Minibinder design against a Planctomycetia carboxypeptidase regulatory-like domain-containing protein

Target sequence: MRSMIRHNQWIGVVAIGLAAMLAGCGKSLPATSPVEGYVTFDGKPLEDATVIFVSGNANMSNGEVALGKTDPQGKFILTTFVGGEADVKGAMPGSYQVTISKMVPPSGMALDKYLAMVEAYNKKVEQGEMVSAEQAPPPMVESLPGKYSAAGTTKLTAEVKQGEANEIKFDLDK

Starting binder: QELLRLFLKDPRVTPYIRRIIYRILRRLDVDESDPDYEEIVNDVLEEVLKHLPNPYNIKNTREFYRFIFFRVLEYLDKRRQQ

The predicted pose of the binder on its target:
Amino acid sequence: MRSMIRHNQWIGVVAIGLAAMLAGCGKSLPATSPVEGYVTFDGKPLEDATVIFVSGNANMSNGEVALGKTDPQGKFILTTFVGGEADVKGAMPGSYQVTISKMVPPSGMALDKYLAMVEAYNKKVEQGEMVSAEQAPPPMVESLPGKYSAAGTTKLTAEVKQGEANEIKFDLDK
Amino acid sequence: QELLRLFLKDPRVTPYIRRIIYRILRRLDVDESDPDYEEIVNDVLEEVLKHLPNPYNIKNTREFYRFIFFRVLEYLDKRRQQ
Repeated sequence: MRSMIRHNQWIGVVAIGLAAMLAGCGKSLPATSPVEGYVTFDGKPLEDATVIFVSGNANMSNGEVALGKTDPQGKFILTTFVGGEADVKGAMPGSYQVTISKMVPPSGMALDKYLAMVEAYNKKVEQGEMVSAEQAPPPMVESLPGKYSAAGTTKLTAEVKQGEANEIKFDLDK
Repeated sequence: QELLRLFLKDPRVTPYIRRIIYRILRRLDVDESDPDYEEIVNDVLEEVLKHLPNPYNIKNTREFYRFIFFRVLEYLDKRRQQ
């Protein structure tokens, strides 16, 4: 009775549920379709923008999220997030709301100056120095209009078709 | 309700959720160089824990990751629109 019954074995029921969450590695991957595309802003390729495809309700377990980042030619390739192991190439078939976002340093600050400020601040924090919010570099800001970059107001949509390569173009303007 | 309370008492749960949040933020190009990074992580963690569904109703780890991902997206959207 005594040593044969371990009270911490009841934690095993909870740990089984937690282990299932940790075991995202090696689970069967969703069946996606390839998705790539191009983004322009005022007729020019939009580099370093984050493209996010979202379907379903944010609180619903059946929602899908796929994302990509544009290269210097404005090209993006979507992957579906599966929990930080490896993303799955493509997106699930269906209809999506799309947001496109490009975060930049505030007030026209040069990127190299901004990164130097951030690096200096991060070193102080790592060294255990007491820092205030006023010492922090200002946060980056959204450079694109809310009609593209805000989930609540985006006008962008896309459809991903099963069993074929999908090529989708977004021509954005001010 | 009782199962959710037992789940949240496990000291491994919060670090596990934080690790997922870090991975999502990195995928969204928000990393440790953001001056608000730790505030973002802590605020998202709070939102996740407040709205965490019953863990026994989560069908698989992918659903759990998507739930957290949507909490991150919603938080960042609100933050950027201020």

Every structure and outcome here comes from prediction, and none has been measured.

1. The first variant combines D31Y and D77E. Binder loop residue D31 has no steady partner, while D77, in helix 4, rests on target A150 and hydrogen-bonds to the A151 backbone. The variant scores above the starting design, and both mutations are kept. Y31 reaches target L115, and E77 stays on A150 without the hydrogen bond. The added hydrophobic contact may explain the gain, though neither mutation is tested alone.

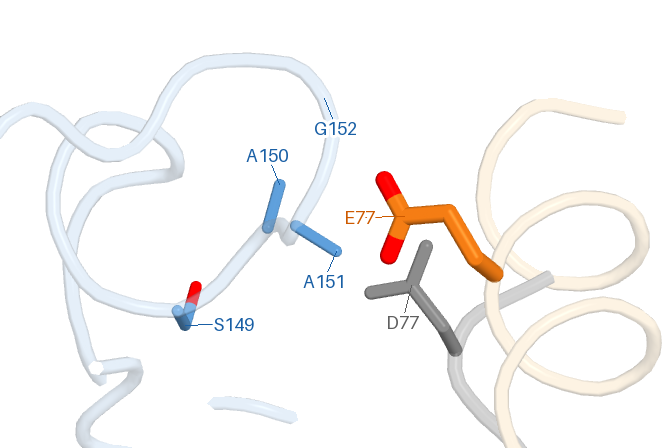
D77E beside target A150 and A151, with the old side chain gray, the new one orange and target residues blue. Dashes in these pictures mark polar contacts in a single prediction; some don't hold up in repeat predictions, and the text doesn't count them.

2. L28K comes with Y65R. In binder helix 2, L28 grazes target I52 and M103; in helix 4, Y65 lies against target F81, V82 and G83. This pair scores far below the best design so far and is dropped. No reliable binding mode is predicted. Positive charge probably suits these largely nonpolar surfaces poorly, but either mutation could be responsible.

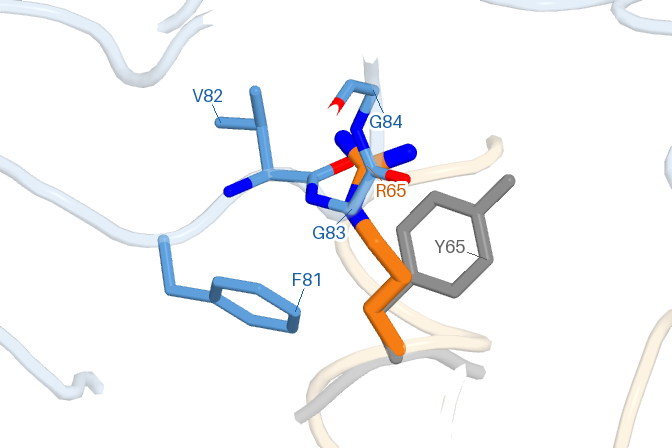
Y65R near target F81, V82 and G83, with the variant laid onto the earlier design's pose.

3. S33F enlarges a binder loop serine that touches target V118, Y121 and P137. The variant scores about level, so serine stays. F33 meets target Y114 and V118, apparently trading one set of contacts for another of similar value.

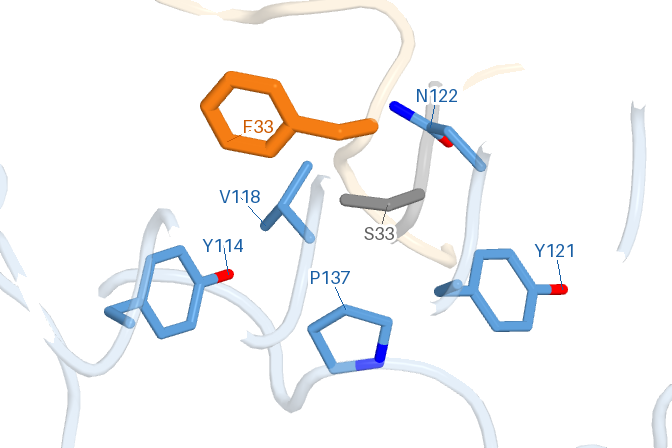
S33F among target Y114, V118, Y121 and P137.

4. L3V and L28R are made together. Binder L3, in helix 1, has no lasting target contact, and L28 only brushes target I52 and M103. The result scores far below the best design so far and is discarded. The binder cannot be placed with confidence. As in variant 2, a positive charge at binder position 28 is the suspect, although a second mutation again clouds the inference.

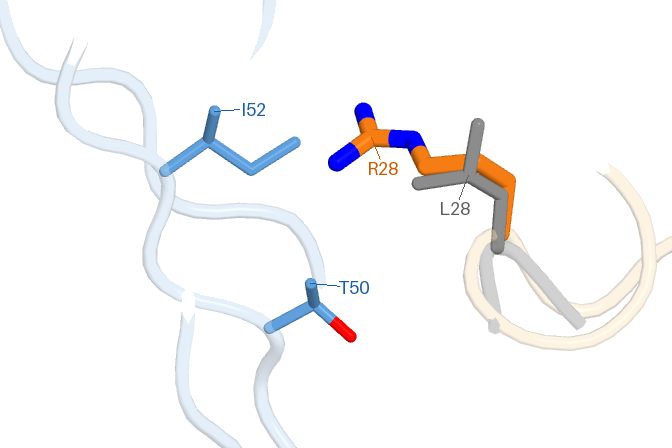
L28R near target T50 and I52, with the variant laid onto the earlier design's pose.

5. Y16L replaces a tyrosine in binder helix 2 that leans on target L22. It scores about the same and is not kept. L16 touches neighbouring target M21 instead, suggesting that either side chain can serve this hydrophobic stretch.

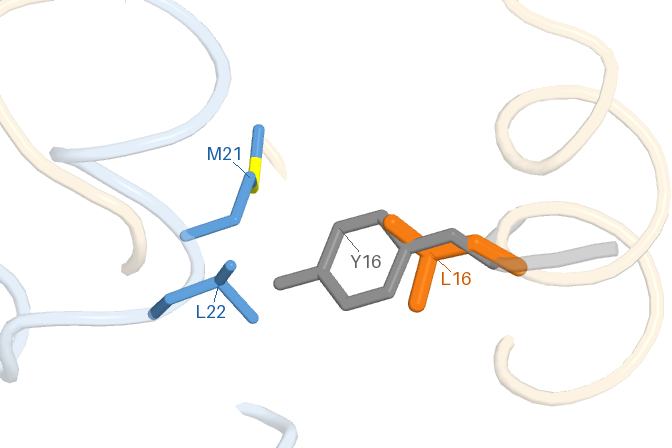
Y16L beside target M21 and L22.

6. F70W enlarges a ring in binder helix 4 that contacts target V54, A58 and V65. The variant scores on a par with the best design so far, and phenylalanine stays. W70 touches target V54, S61, N62, G63 and V65 and hydrogen-bonds to the G63 backbone. Meanwhile, binder R66 loses its bonds to the target backbone at S61 and G63 and gains one at N62. The two side chains may be competing for the same loop.

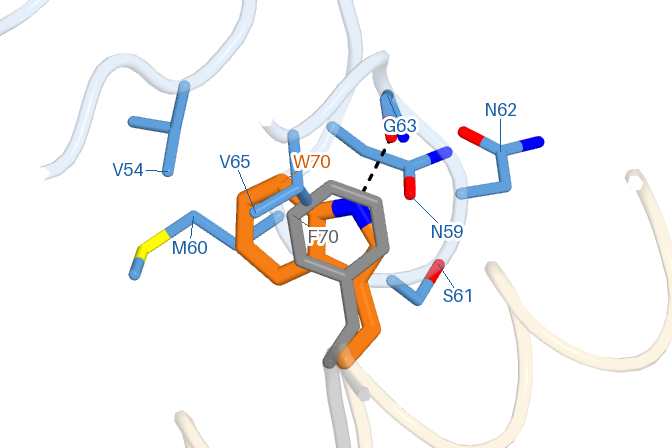
F70W with target V54, S61, N62, G63 and V65.

7. R62Y changes an arginine in binder helix 4 that sits against target P30 and V82 and forms a salt bridge with E64. Scoring above the best design so far, it is carried forward. Y62 keeps target P30 and V82, adds T80 and hydrogen-bonds to E64. The ring probably covers this surface better, while its hydroxyl still gives the carboxylate a partner.

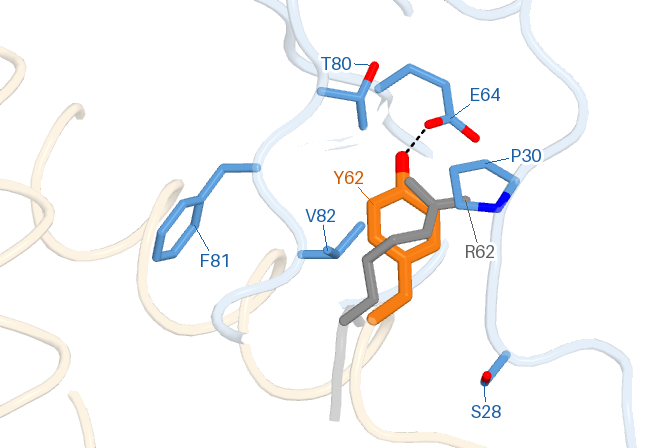
R62Y among target P30, E64, T80 and V82.

8. L28F puts an aromatic ring in place of the binder leucine that now rests on target I52. It scores far below the best design so far, so leucine remains. F28 still touches I52, but the binder shifts, losing contacts that include the bond from its E77 to the backbone of target A151. The ring is likely too bulky for this spot in the earlier pose.

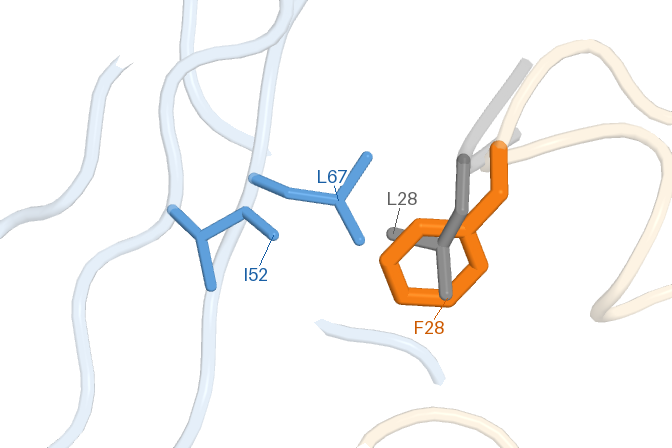
L28F beside target I52 and L67.

9. R66Y replaces an arginine in binder helix 4 that hydrogen-bonds to the backbone of target G63 and forms a salt bridge with E64. The variant scores below the best design so far and is set aside. Y66 lies along target G63, E64 and V65 but makes neither polar bond, and packing seems an incomplete substitute.

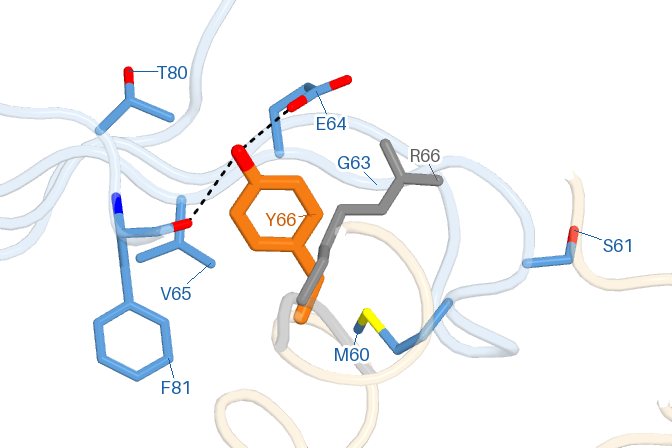
R66Y with target G63, E64 and V65.

10. R66L exchanges the same binder arginine, partner to target G63 and E64, for leucine. This scores far below the best design so far, and arginine stays. No dependable pose emerges. Leucine offers neither the charge and hydrogen-bond donors of arginine nor the broad face of tyrosine, which may explain the steeper fall.

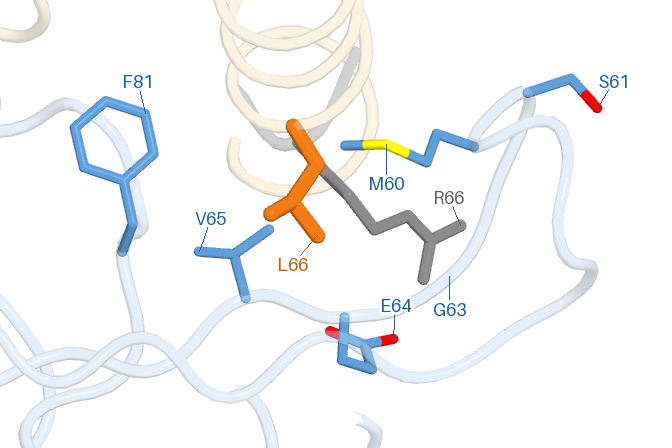
R66L near target G63, E64 and V65.

11. R23K is paired with F67Y. Binder R23, in helix 2, hydrogen-bonds to the backbone of target G83, and binder F67, in helix 4, touches target M60. Together they score above the best design so far, and both are kept. K23 only skims G83, and Y67 has no steady partner. Elsewhere, binder I20 and R27 settle onto target F81, and binder D29 reaches target M140. The mutated residues' own contacts do not explain the gain, which may be indirect.

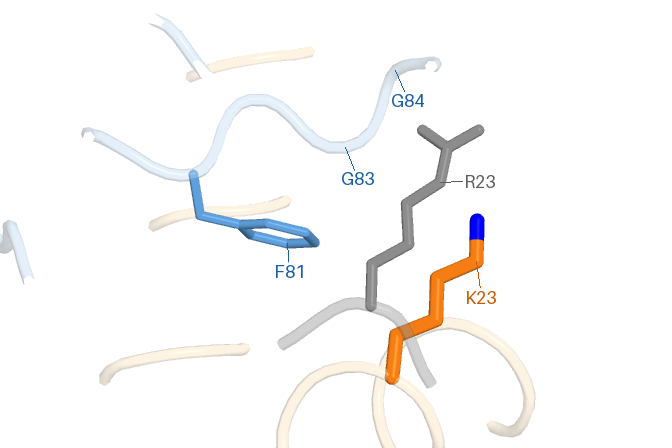
R23K beside target F81, G83 and G84.

12. F70L shrinks the binder side chain now touching target V54, A58, G63 and E64. It scores above the best design so far and is adopted. L70 contacts target G63 and V65, and binder L73 also reaches V65. Since tryptophan made little difference here, larger residues appear tolerated, but leucine may let helix 4 seat more snugly.

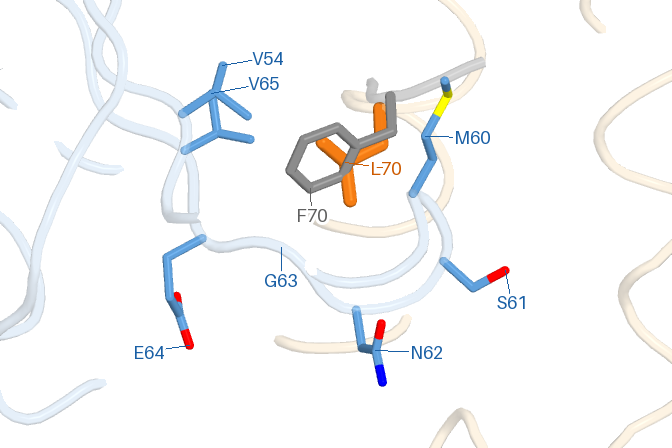
F70L with target V54, G63, E64 and V65.

13. Y62R restores the binder's original arginine, removing a tyrosine that contacts target P30, E64 and T80 and hydrogen-bonds to E64. The reversion scores far below the best design so far, so tyrosine stays. R62 regains the E64 salt bridge and touches target V82, but leaves P30 and T80. Together with variant 7, this suggests that ring packing matters more here than charge pairing.

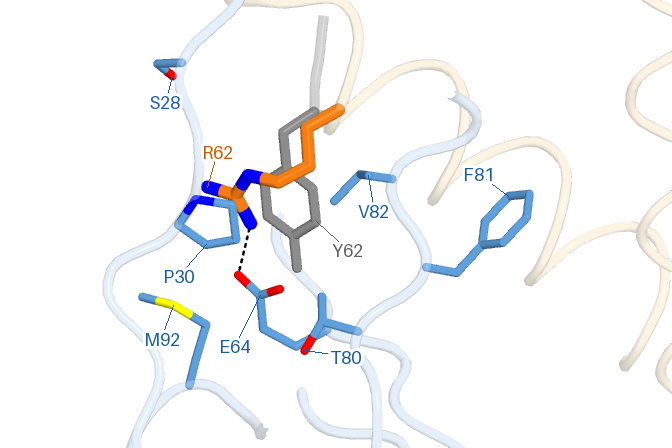
Y62R among target P30, E64, T80 and V82.

14. I58L alters a binder loop residue with no regular target contact. The variant scores about even and is not retained. L58 is equally uninvolved, which probably explains the indifference; new contacts elsewhere, with target V13, V14 and L18, bring no evident benefit.

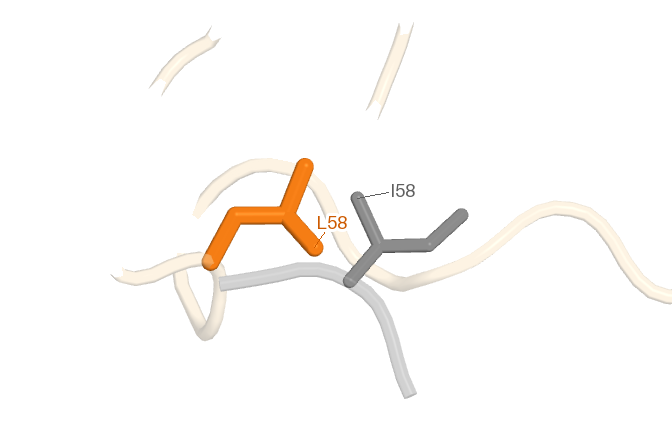
I58L, with the old binder laid onto the new pose and no target residue close enough to draw.

15. D29N accompanies Y65T. Binder loop residue D29 forms a salt bridge with target K69 and touches M103, while binder Y65 covers target F81, V82 and G83. The pair scores level with the best design so far, and neither is kept. N29 loses the salt bridge but hydrogen-bonds to target T50 and touches M103 and M140; T65 retains the tyrosine's partners. Neither the charge nor the ring seems essential, though opposing effects could be cancelling.

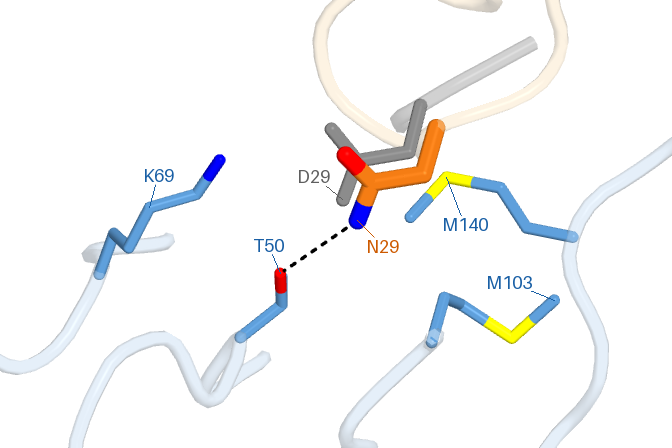
D29N among target T50, K69, M103 and M140.

16. I24V and R26K both lie in binder helix 2, where I24 presses on target F81 and R26 has no steady partner. This variant scores below the best design so far and is dropped. V24 still touches F81, and K26 remains unengaged. Valine may cover the ring less fully, but the contacts show no clear cause and the mutations are not separated.

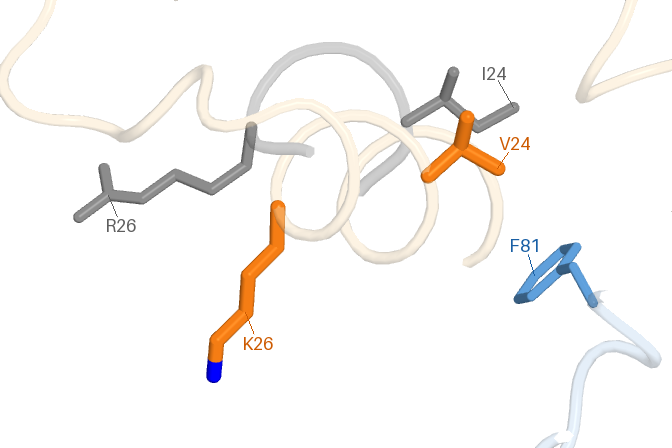
I24V and R26K with target F81.

The best design overall is variant 12, carrying R23K, D31Y, R62Y, F67Y, F70L and D77E. It scores far above the starting design, and its interface is predicted with confidence.

Final binder: QELLRLFLKDPRVTPYIRRIIYKILRRLDVYESDPDYEEIVNDVLEEVLKHLPNPYNIKNTYEFYRYIFLRVLEYLEKRRQQ

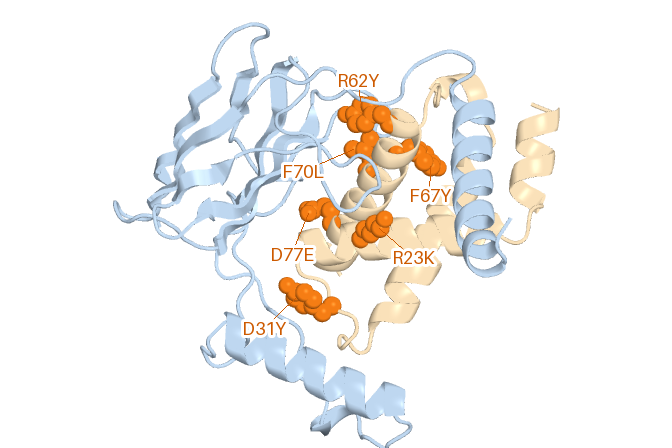
The final complex, with the target pale blue, the binder pale orange and side chains that differ from the start as orange spheres.

The predictions favor a binder that surrounds target F81 from two helices, here with I20, K23, I24, R27, Y65 and F69, while binder R27 also pairs with target D87. Along helix 4, they favor tyrosine at 62 to cover target P30 and T80 and bond to E64, arginine at 66 for target G63 and E64, and a compact leucine at 70 against target V65. Further out, binder Y31 meets a hydrophobic patch at target L115, V118 and M140, and binder E77 bonds to the target backbone at A151 and G152. These two are supported only as a pair, as are K23 and Y67.

The predictions argue against arginine at binder position 62, tyrosine or leucine at 66, and I24V combined with R26K. They also favor keeping leucine at 28 despite its light contact: phenylalanine there is costly, and positive charge probably is too.